# Mutating a nanobody against a bacterial HipA domain protein

The target was a bacterial HipA N-terminal subdomain 1 domain-containing protein.

Target sequence: MGRIANVYYQGRLAGELEEVSNVEYTFAYSESYLIDGVPISFLLPLRQEPYTSEELLPFFDNLVSEGWLQKMQSQYQNIDEHDRFGLLVSNGKDLVGAVTVEPREAEDGTEE

Starting nanobody, numbered sequentially along the chain: EVQLVESGGGLVQAGGSLRLSCVASGITLSRYYTAWYRQPPGNERDWVATILRRRTYYADSVKGRFTVSRDNAKNTLYLQMNSLEPEDTATYYCWDRRNKIWGQGTLVTVSS

Predicted starting complex, target first:
């Protein structure tokens, strides 16, 4: 079962980040955001085509690294440090910068 | 032994329709990221459409005219192309993200 998160930029829904599997991640801007939004990162220019990666996309992975370092003083989180997606969404409202990430239920349209 | 084989291309008059198929062998196309691209004569390959699970994404130039779908039982990706225009003339390729393979392509020629 994959995991999905909504990605907000300055409080506006910008797109969806999905862990399709432990080796397949995607990010896609929402159609409404593409009309007049700004890229959430220079690494992720506006486009209709989804971005794909074998690991959590670099922009989001950098947010995990910064957030995780900043949280070390508040005690360890009981999350596998290799679960980058999990770390991202667990800290999704406290990320550095203008981006926030909130988990969402995965679509049940997956065929097995 | 892993292959993607496109078919269904041909010559069609503007305004007509074609349905492209991409049959996979040696791999399973189930819920993973798969896409159609096209390469117009003498030009670079352009993204056309993507299917990921049950979500579909389209380039602006084909939105509303093309429909991507997948039949998991037949291990086949489809592209239904309606209201074809001469600018749709290209070799169409399917691409499977998980196995990082391309098909050999099928030529679509749209005449005025």
């Amino acid at each position: 079962m994959g995991r999905i998160a909504n990605v907000y930029y300055q409080g506006r829904l910008a797109g969806e980040l999905e862990e399709v599997s432990n080796v397949e991640y995607t990010f896609a801007y929402s159609e409404s955001y593409l009309i007049d939004g700004v890229p959430i990162s220079f690494l992720l220019p506006l486009r209709q085509e989804p971005y794909t990666s074998e690991e959590l996309l670099p922009f989001f992975d950098n947010l995990v690294s910064e957030g995780w370092l900043q949280k070390m003083q508040s005690q360890y989180q009981n999350i596998d440090e290799h679960d980058r997606f999990g770390l991202l969404v667990s800290n999704g409202k406290d990320l550095v910068g203008a981006v926030t990430v909130e988990p969402r239920e995965a679509e049940d349209g997956t065929e097995e | 032994e892993v292959q993607l084989v496109e078919s269904g291309g041909g010559l069609v008059q503007a305004g007509g329709s074609l349905r492209l198929s991409c049959v996979a062998s040696g791999i399973t196309l189930s819920r993973y990221y798969t896409a159609w691209y096209r390469q117009p004569p003498g030009n670079e390959r352009d993204w056309v459409a993507t299917i990921l699970r049950r979500r579909t994404y389209y380039a602006d130039s084909v939105k509303g005219r093309f429909t991507v779908s997948r039949d998991n039982a037949k291990n086949t990706l489809y592209l239904q192309m309606n209201s074809l225009e001469p600018e749709d003339t290209a070799t169409y390729y399917c691409w499977d993200r998980r196995n990082k393979i391309w098909g050999q392509g099928t030529l679509v020629t749209v005449s005025s």

All complexes were modeled, and every binding outcome is a prediction drawn from those models rather than a measurement.

## CDR1 and CDR2 around the target's Pro50 and glutamates

Trial 1 made Y33F+R54K+R55L in the starting nanobody, the first reference. Binder Tyr33 had rested on target Pro50 and Thr52, while Arg54 and Arg55 formed salt bridges with target Glu111 and Glu16, respectively. The mutations yielded a binder predicted to grip less firmly than the reference. It could not be placed reliably, though losing the charge that paired with Glu16 may have contributed.

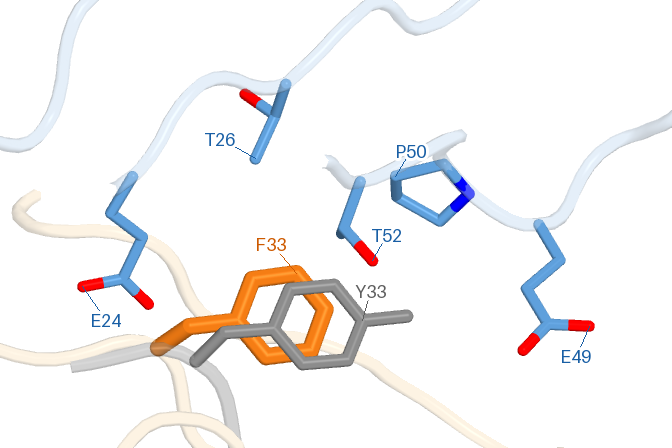
Y33F is shown near target Pro50 and Thr52, with the old side chain gray, the new one orange and target residues blue. Throughout, dashed lines are the polar contacts of just the one model drawn; the text follows the consensus of the predictions, so the two can differ.

Trial 2, L52R+R54V, replaced binder Leu52, which lay against target Thr26, and the arginine paired with target Glu111. The variant was predicted to underperform the reference. Its pose was uncertain, but a long arginine may have fitted poorly at position 52.

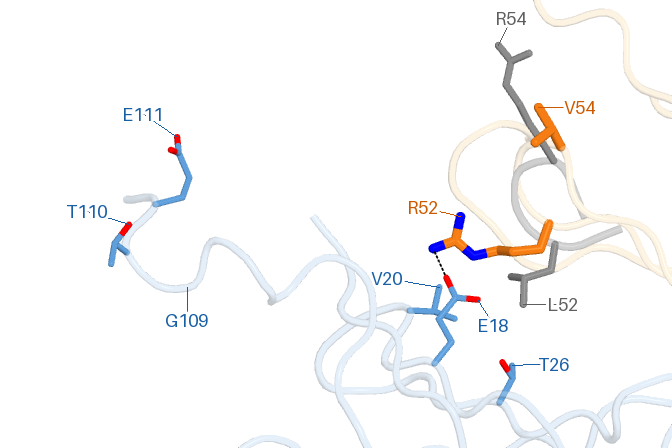
L52R+R54V is shown with target Glu18, Thr26 and Glu111.

Trial 3 was R31H+Y57Q+R97I. Binder Arg31 had no lasting contact, Tyr57 covered target Ala28 and Pro50, and Arg97 in CDR3 hydrogen-bonded to target Thr52 and the Ser53 backbone. The mutations compromised predicted affinity. No dependable pose emerged, so the lost aromatic packing and hydrogen bonds were only possible causes.

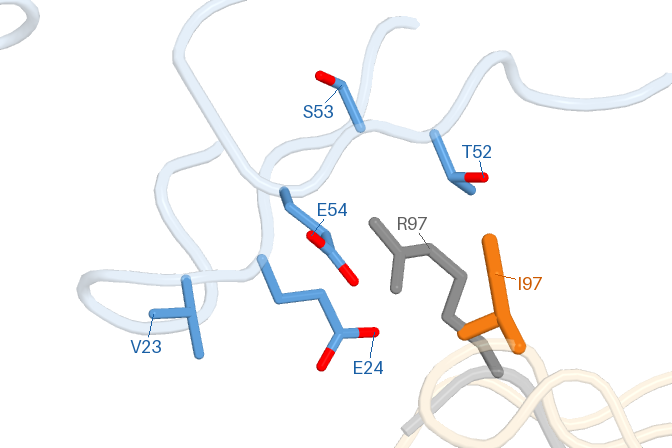
R97I is overlaid on the reference pose beside target Thr52, Ser53 and Glu54.

Trial 4, Y33R+R55Y, removed the binder's ring from target Pro50 and Thr52 and its charge from target Glu16. In computed binding, the advantage went to the reference. The new contacts were unresolved, but tyrosine cannot form a salt bridge, and arginine may have suited the nonpolar proline poorly.

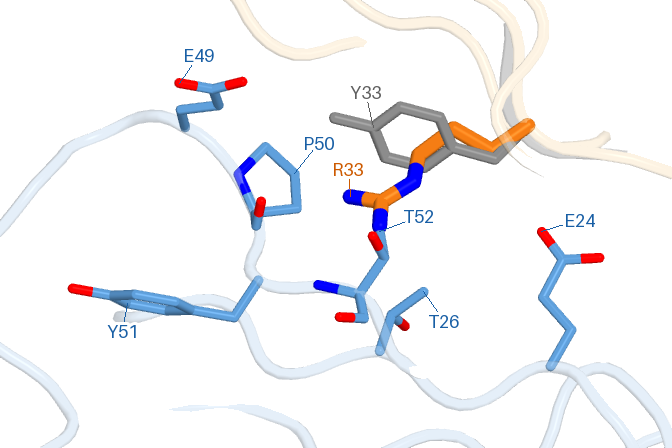
Y33R is overlaid on the reference pose near target Pro50 and Thr52.

Trial 5, R31K+L52R+R54A, changed the binder's unengaged Arg31 and the residues meeting target Thr26 and Glu111. The prediction placed it below the reference. It had no trustworthy pose. As in trial 2, arginine arrived at 52 just as it left 54, so those effects could not be separated.

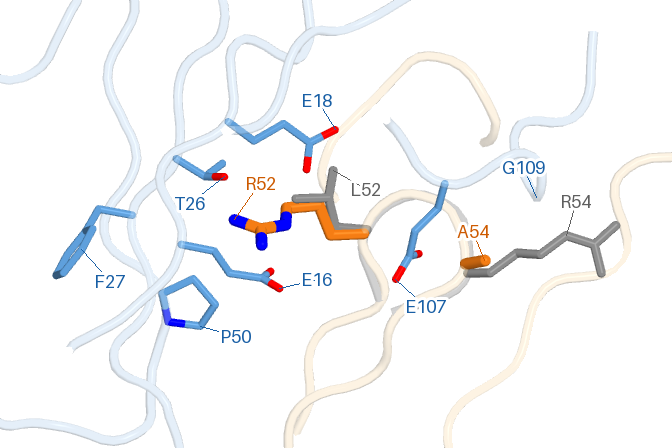
L52R+R54A is overlaid on the reference pose near target Glu16, Glu18 and Thr26.

## CDR3 along the target's Thr52 to Glu54

Trial 6, Y33L+R55K+R97Q, altered binder Tyr33 over target Pro50 and Thr52, binder Arg55 opposite target Glu16, and binder Arg97 beside target Thr52 and Ser53. The resulting binder was expected to grip about as firmly as the reference, which was kept. Lys55 preserved the salt bridge, Gln97 still hydrogen-bonded to target Thr52, and Leu33 only grazed the surface. Retaining those polar contacts probably cushioned the changes.

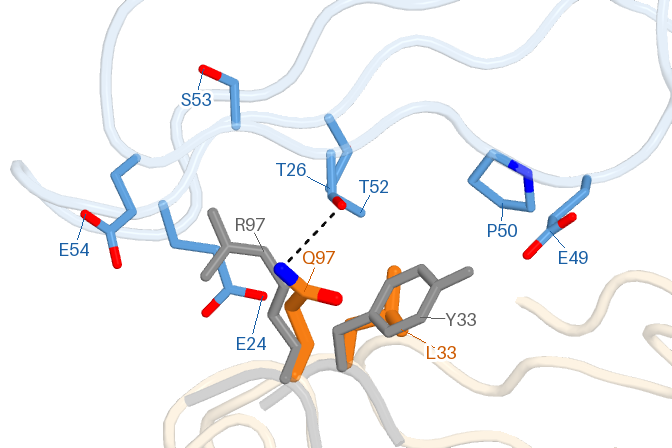
Y33L+R97Q is shown with target Pro50, Thr52 and Ser53.

Trial 7 was Y32R+R97E+K100T. Binder Tyr32 had brushed target Glu24, Arg97 held target Thr52 and Ser53, and Lys100 formed a salt bridge with target Glu54. On assessment, the modeled binder underperformed the reference. Its placement was unclear, but removing positive charges and adding a carboxylate near Glu54 plausibly worked against this acidic patch.

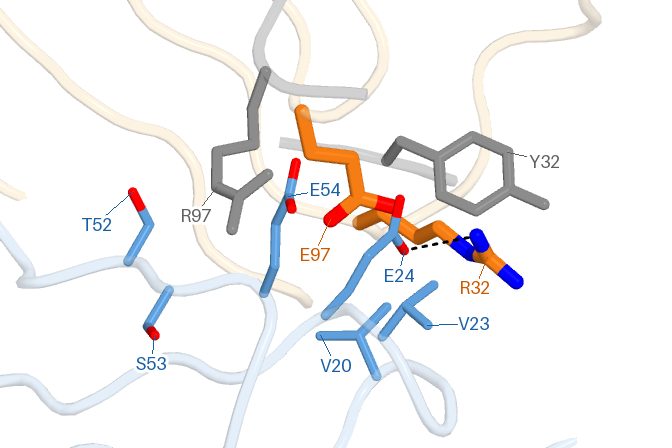
Y32R+R97E is shown with target Glu24, Thr52 and Glu54.

## The loops over the target's strands

Trial 8, L52T, shortened the binder side chain resting on target Thr26. The mutation boosted predicted affinity, and the variant became the reference. The threonine made no steady contact itself. However, binder Tyr33 gained a hydrogen bond to the backbone of target Pro50, and binder Arg54 gained packing against target Ile4 and a salt bridge with Glu16. The smaller residue may have let the surrounding loops settle closer.

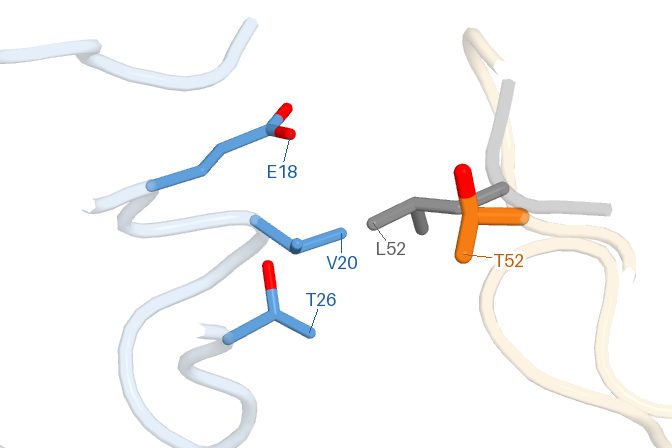
L52T is shown with target Glu18, Val20 and Thr26.

Trial 9 was Y33L+R54A+R55K. Binder Tyr33 now touched target Thr26, Pro50 and Thr52. Binder Arg54 reached target Ile4, Glu16, Glu18 and Glu107, and Arg55 still paired with Glu16. The predicted comparison favored the reference. Without a reliable pose, the loss of Arg54's salt bridges and Tyr33's hydrogen bond, with perhaps nothing to offset them, was only a tentative explanation.

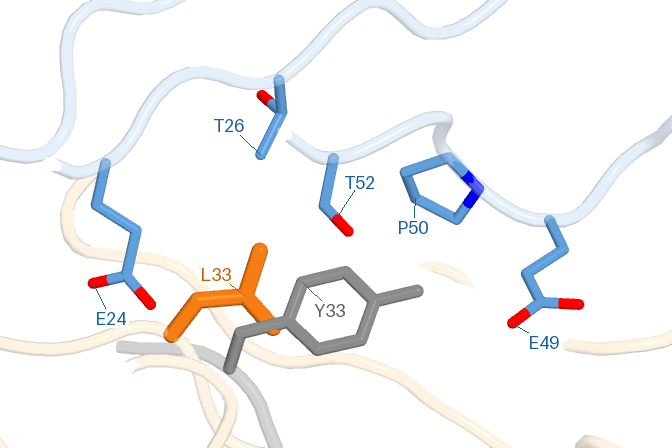
Y33L is shown with target Thr26, Pro50 and Thr52.

Trial 10, Y33L+R97F, replaced the same tyrosine along with binder Arg97, which hydrogen-bonded to target Thr52 and lay along Ser53 and Glu54. Predicted binding put the variant above the reference, and both mutations were carried forward. Leu33 fitted against target Glu24, Thr26 and Thr52, while Phe97 covered target Thr52 to Glu54 without the hydrogen bond. Elsewhere, binder Trp47 reached target Pro50 and binder Thr52 hydrogen-bonded to target Glu18, although binder Arg53 and Arg54 lost salt bridges. Better packing seemed to outweigh those losses, but neither mutation was tested alone.

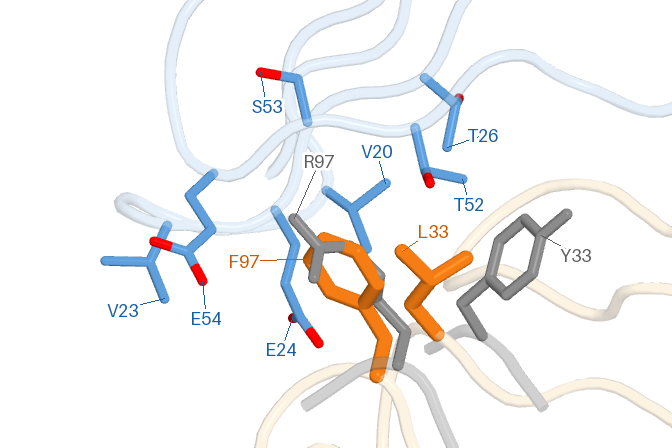
Y33L+R97F is shown with target Glu24, Thr26, Thr52 and Glu54.

Trial 11 was L29F+S30Q+R54A. Binder Leu29 had no stable contact, and Ser30 hydrogen-bonded to target Glu24. Binder Arg54 touched target Gly2, Ile4 and Glu18. The mutations gave a binder modeled to grip more firmly, and it became the reference. Neither Phe29 nor Gln30 engaged the target steadily. Ala54 kept the Ile4 packing and a backbone hydrogen bond to Glu18, and binder Ile51 gained contact with target Thr110. Arginine thus appeared dispensable in this setting, though the contacts did not clearly explain the gain.

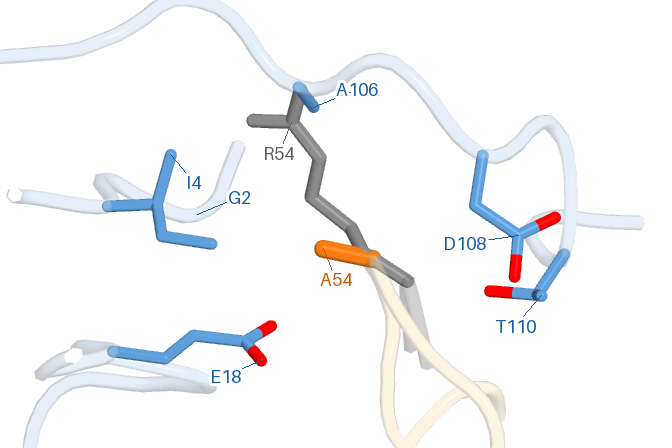
R54A is shown with target Gly2, Ile4, Glu18 and Thr110.

## The surface around the target's Val20 and Glu24

Trial 12, R31K+L33E+A54V, changed the binder's unengaged Arg31, its Leu33 against target Glu24, Thr26 and Thr52, and its Ala54 beside target Ile4 and Glu18. The variant was predicted to underperform the reference by a wide margin. No convincing pose was found. Glu33 may have been repelled by target Glu24, and branched valine may have fitted poorly at 54.

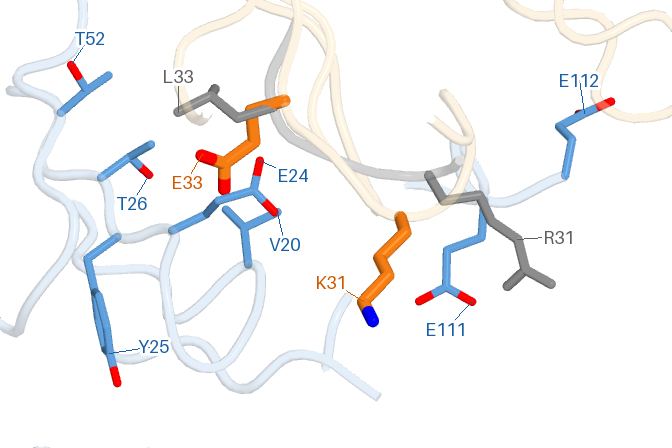
R31K+L33E is overlaid on the reference pose near target Glu24, Thr26 and Thr52.

Trial 13, Y32L, replaced a binder tyrosine that skimmed target Val20 and Glu24. The mutation left predicted affinity about the same and was not kept. Leu32 settled against Val20, and binder Arg53 reached target Gly2, but these contacts apparently added little.

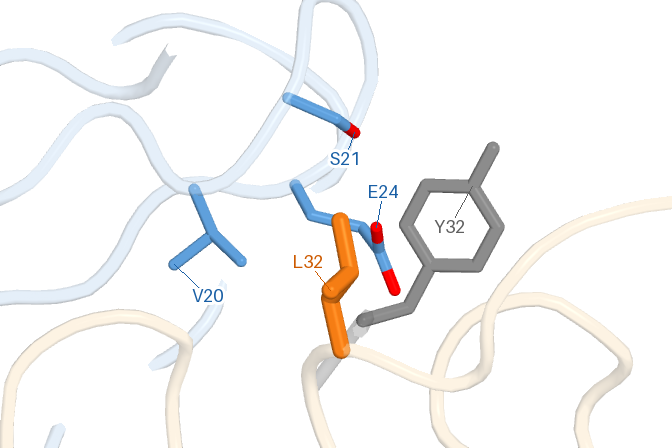
Y32L is shown with target Val20, Ser21 and Glu24.

Trial 14 was F97Q+R98L. Binder Phe97 had spanned target Glu24 and Thr52 to Glu54, while Arg98 leaned on target Val23 and Glu24. The reference held a large advantage in computed binding. Gln97 hydrogen-bonded to target Thr52 but lost the ring's wider coverage, and binder Ile51 left target Thr110. Leu98 kept the arginine's packing partners but lacked its charge. Reduced coverage, weaker attraction to the acidic surface, or both could have been responsible.

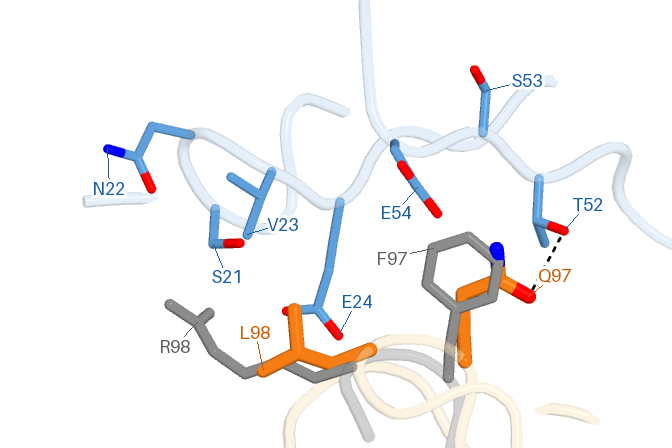
F97Q+R98L is shown with target Val23, Glu24, Thr52 and Glu54.

## CDR2 beside the target's Glu18 and tail

Trial 15, L33Y+T52L+A54R, restored starting residues. Binder Leu33 had contacted target Glu24, Thr26 and Thr52. Binder Thr52 touched target Val20 and hydrogen-bonded to Glu18 and, through its backbone, Thr110, while binder Ala54 met target Ile4 and Glu18. The prediction placed the variant below the reference. Tyr33 returned to target Pro50, Leu52 to target Thr26 and Arg54 to target Glu111, but the hydrogen bonds from positions 52 and 54 disappeared. Regained salt bridges apparently could not make up for the altered fit.

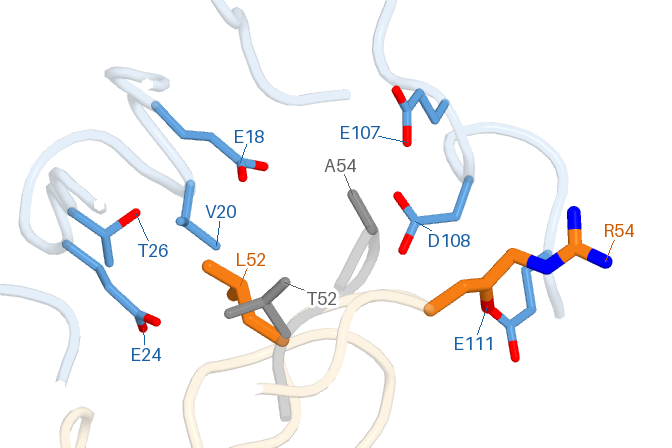
T52L+A54R is shown near target Glu18, Thr26 and Glu111, with the reference laid onto the variant's pose.

Trial 16, Y32K+T52Y, changed binder Tyr32, loosely touching target Val20 and Glu24, and binder Thr52, bonded to target Glu18 and Thr110. It yielded a binder predicted to grip far less firmly than the reference. The pose was unresolved. A bulky ring at 52 may have crowded the site, consistent with the other large residues tried there, although Lys32 could have contributed.

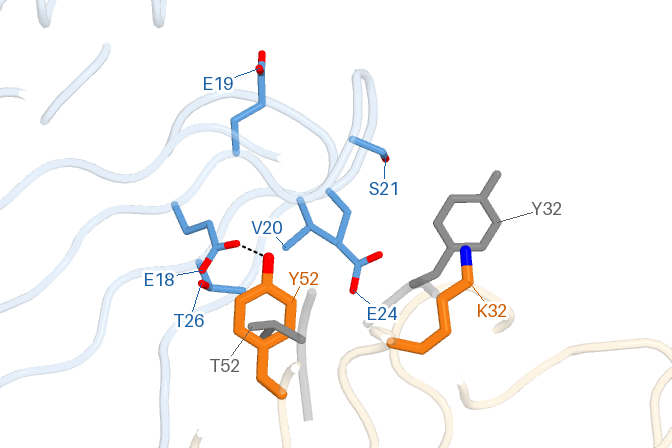
Y32K+T52Y is shown with target Glu18, Val20 and Glu24.

## The whole interface

The best design came from trial 11 and carried L29F+S30Q+Y33L+L52T+R54A+R97F. Its interface was modeled with confidence, and its predicted binding was far better than that of the starting nanobody.

Final sequence: EVQLVESGGGLVQAGGSLRLSCVASGITFQRYLTAWYRQPPGNERDWVATITRARTYYADSVKGRFTVSRDNAKNTLYLQMNSLEPEDTATYYCWDFRNKIWGQGTLVTVSS

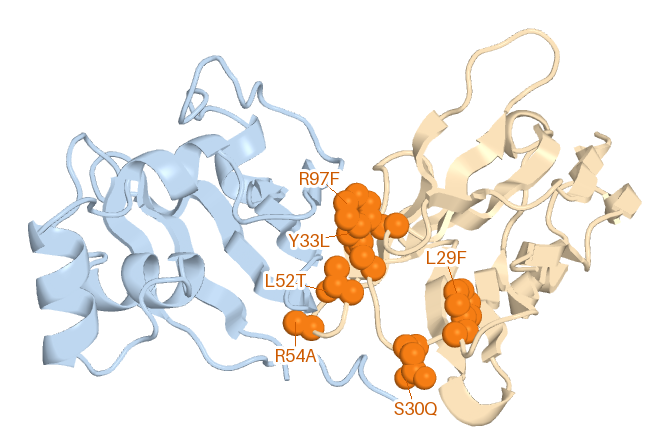
The final complex is shown with the target pale blue, the binder pale orange and the mutated side chains as orange spheres.

The predictions favored a small polar residue at binder position 52, facing target Glu18, and threonine there was the only gain isolated by a single mutation. They also favored leucine at 33 together with phenylalanine at 97, covering the patch around target Glu24 and Thr52. With those in place, alanine sufficed at binder position 54.

The favored design kept binder Trp47, Thr50 and Tyr57 around target Pro50, with hydrogen bonds from binder Tyr37 and Asp60 to target Glu49 and Gln48. Positive side chains at binder positions 55, 63 and 100 paired with target Glu16, Glu31 and Glu54, respectively, and binder Arg98 lay against target Glu24.

The predictions disfavored variants with acidic residues at binder positions 33 or 97, large side chains at 52, or no positive charge at 55, 98 or 100, although most of that evidence came from combined mutations.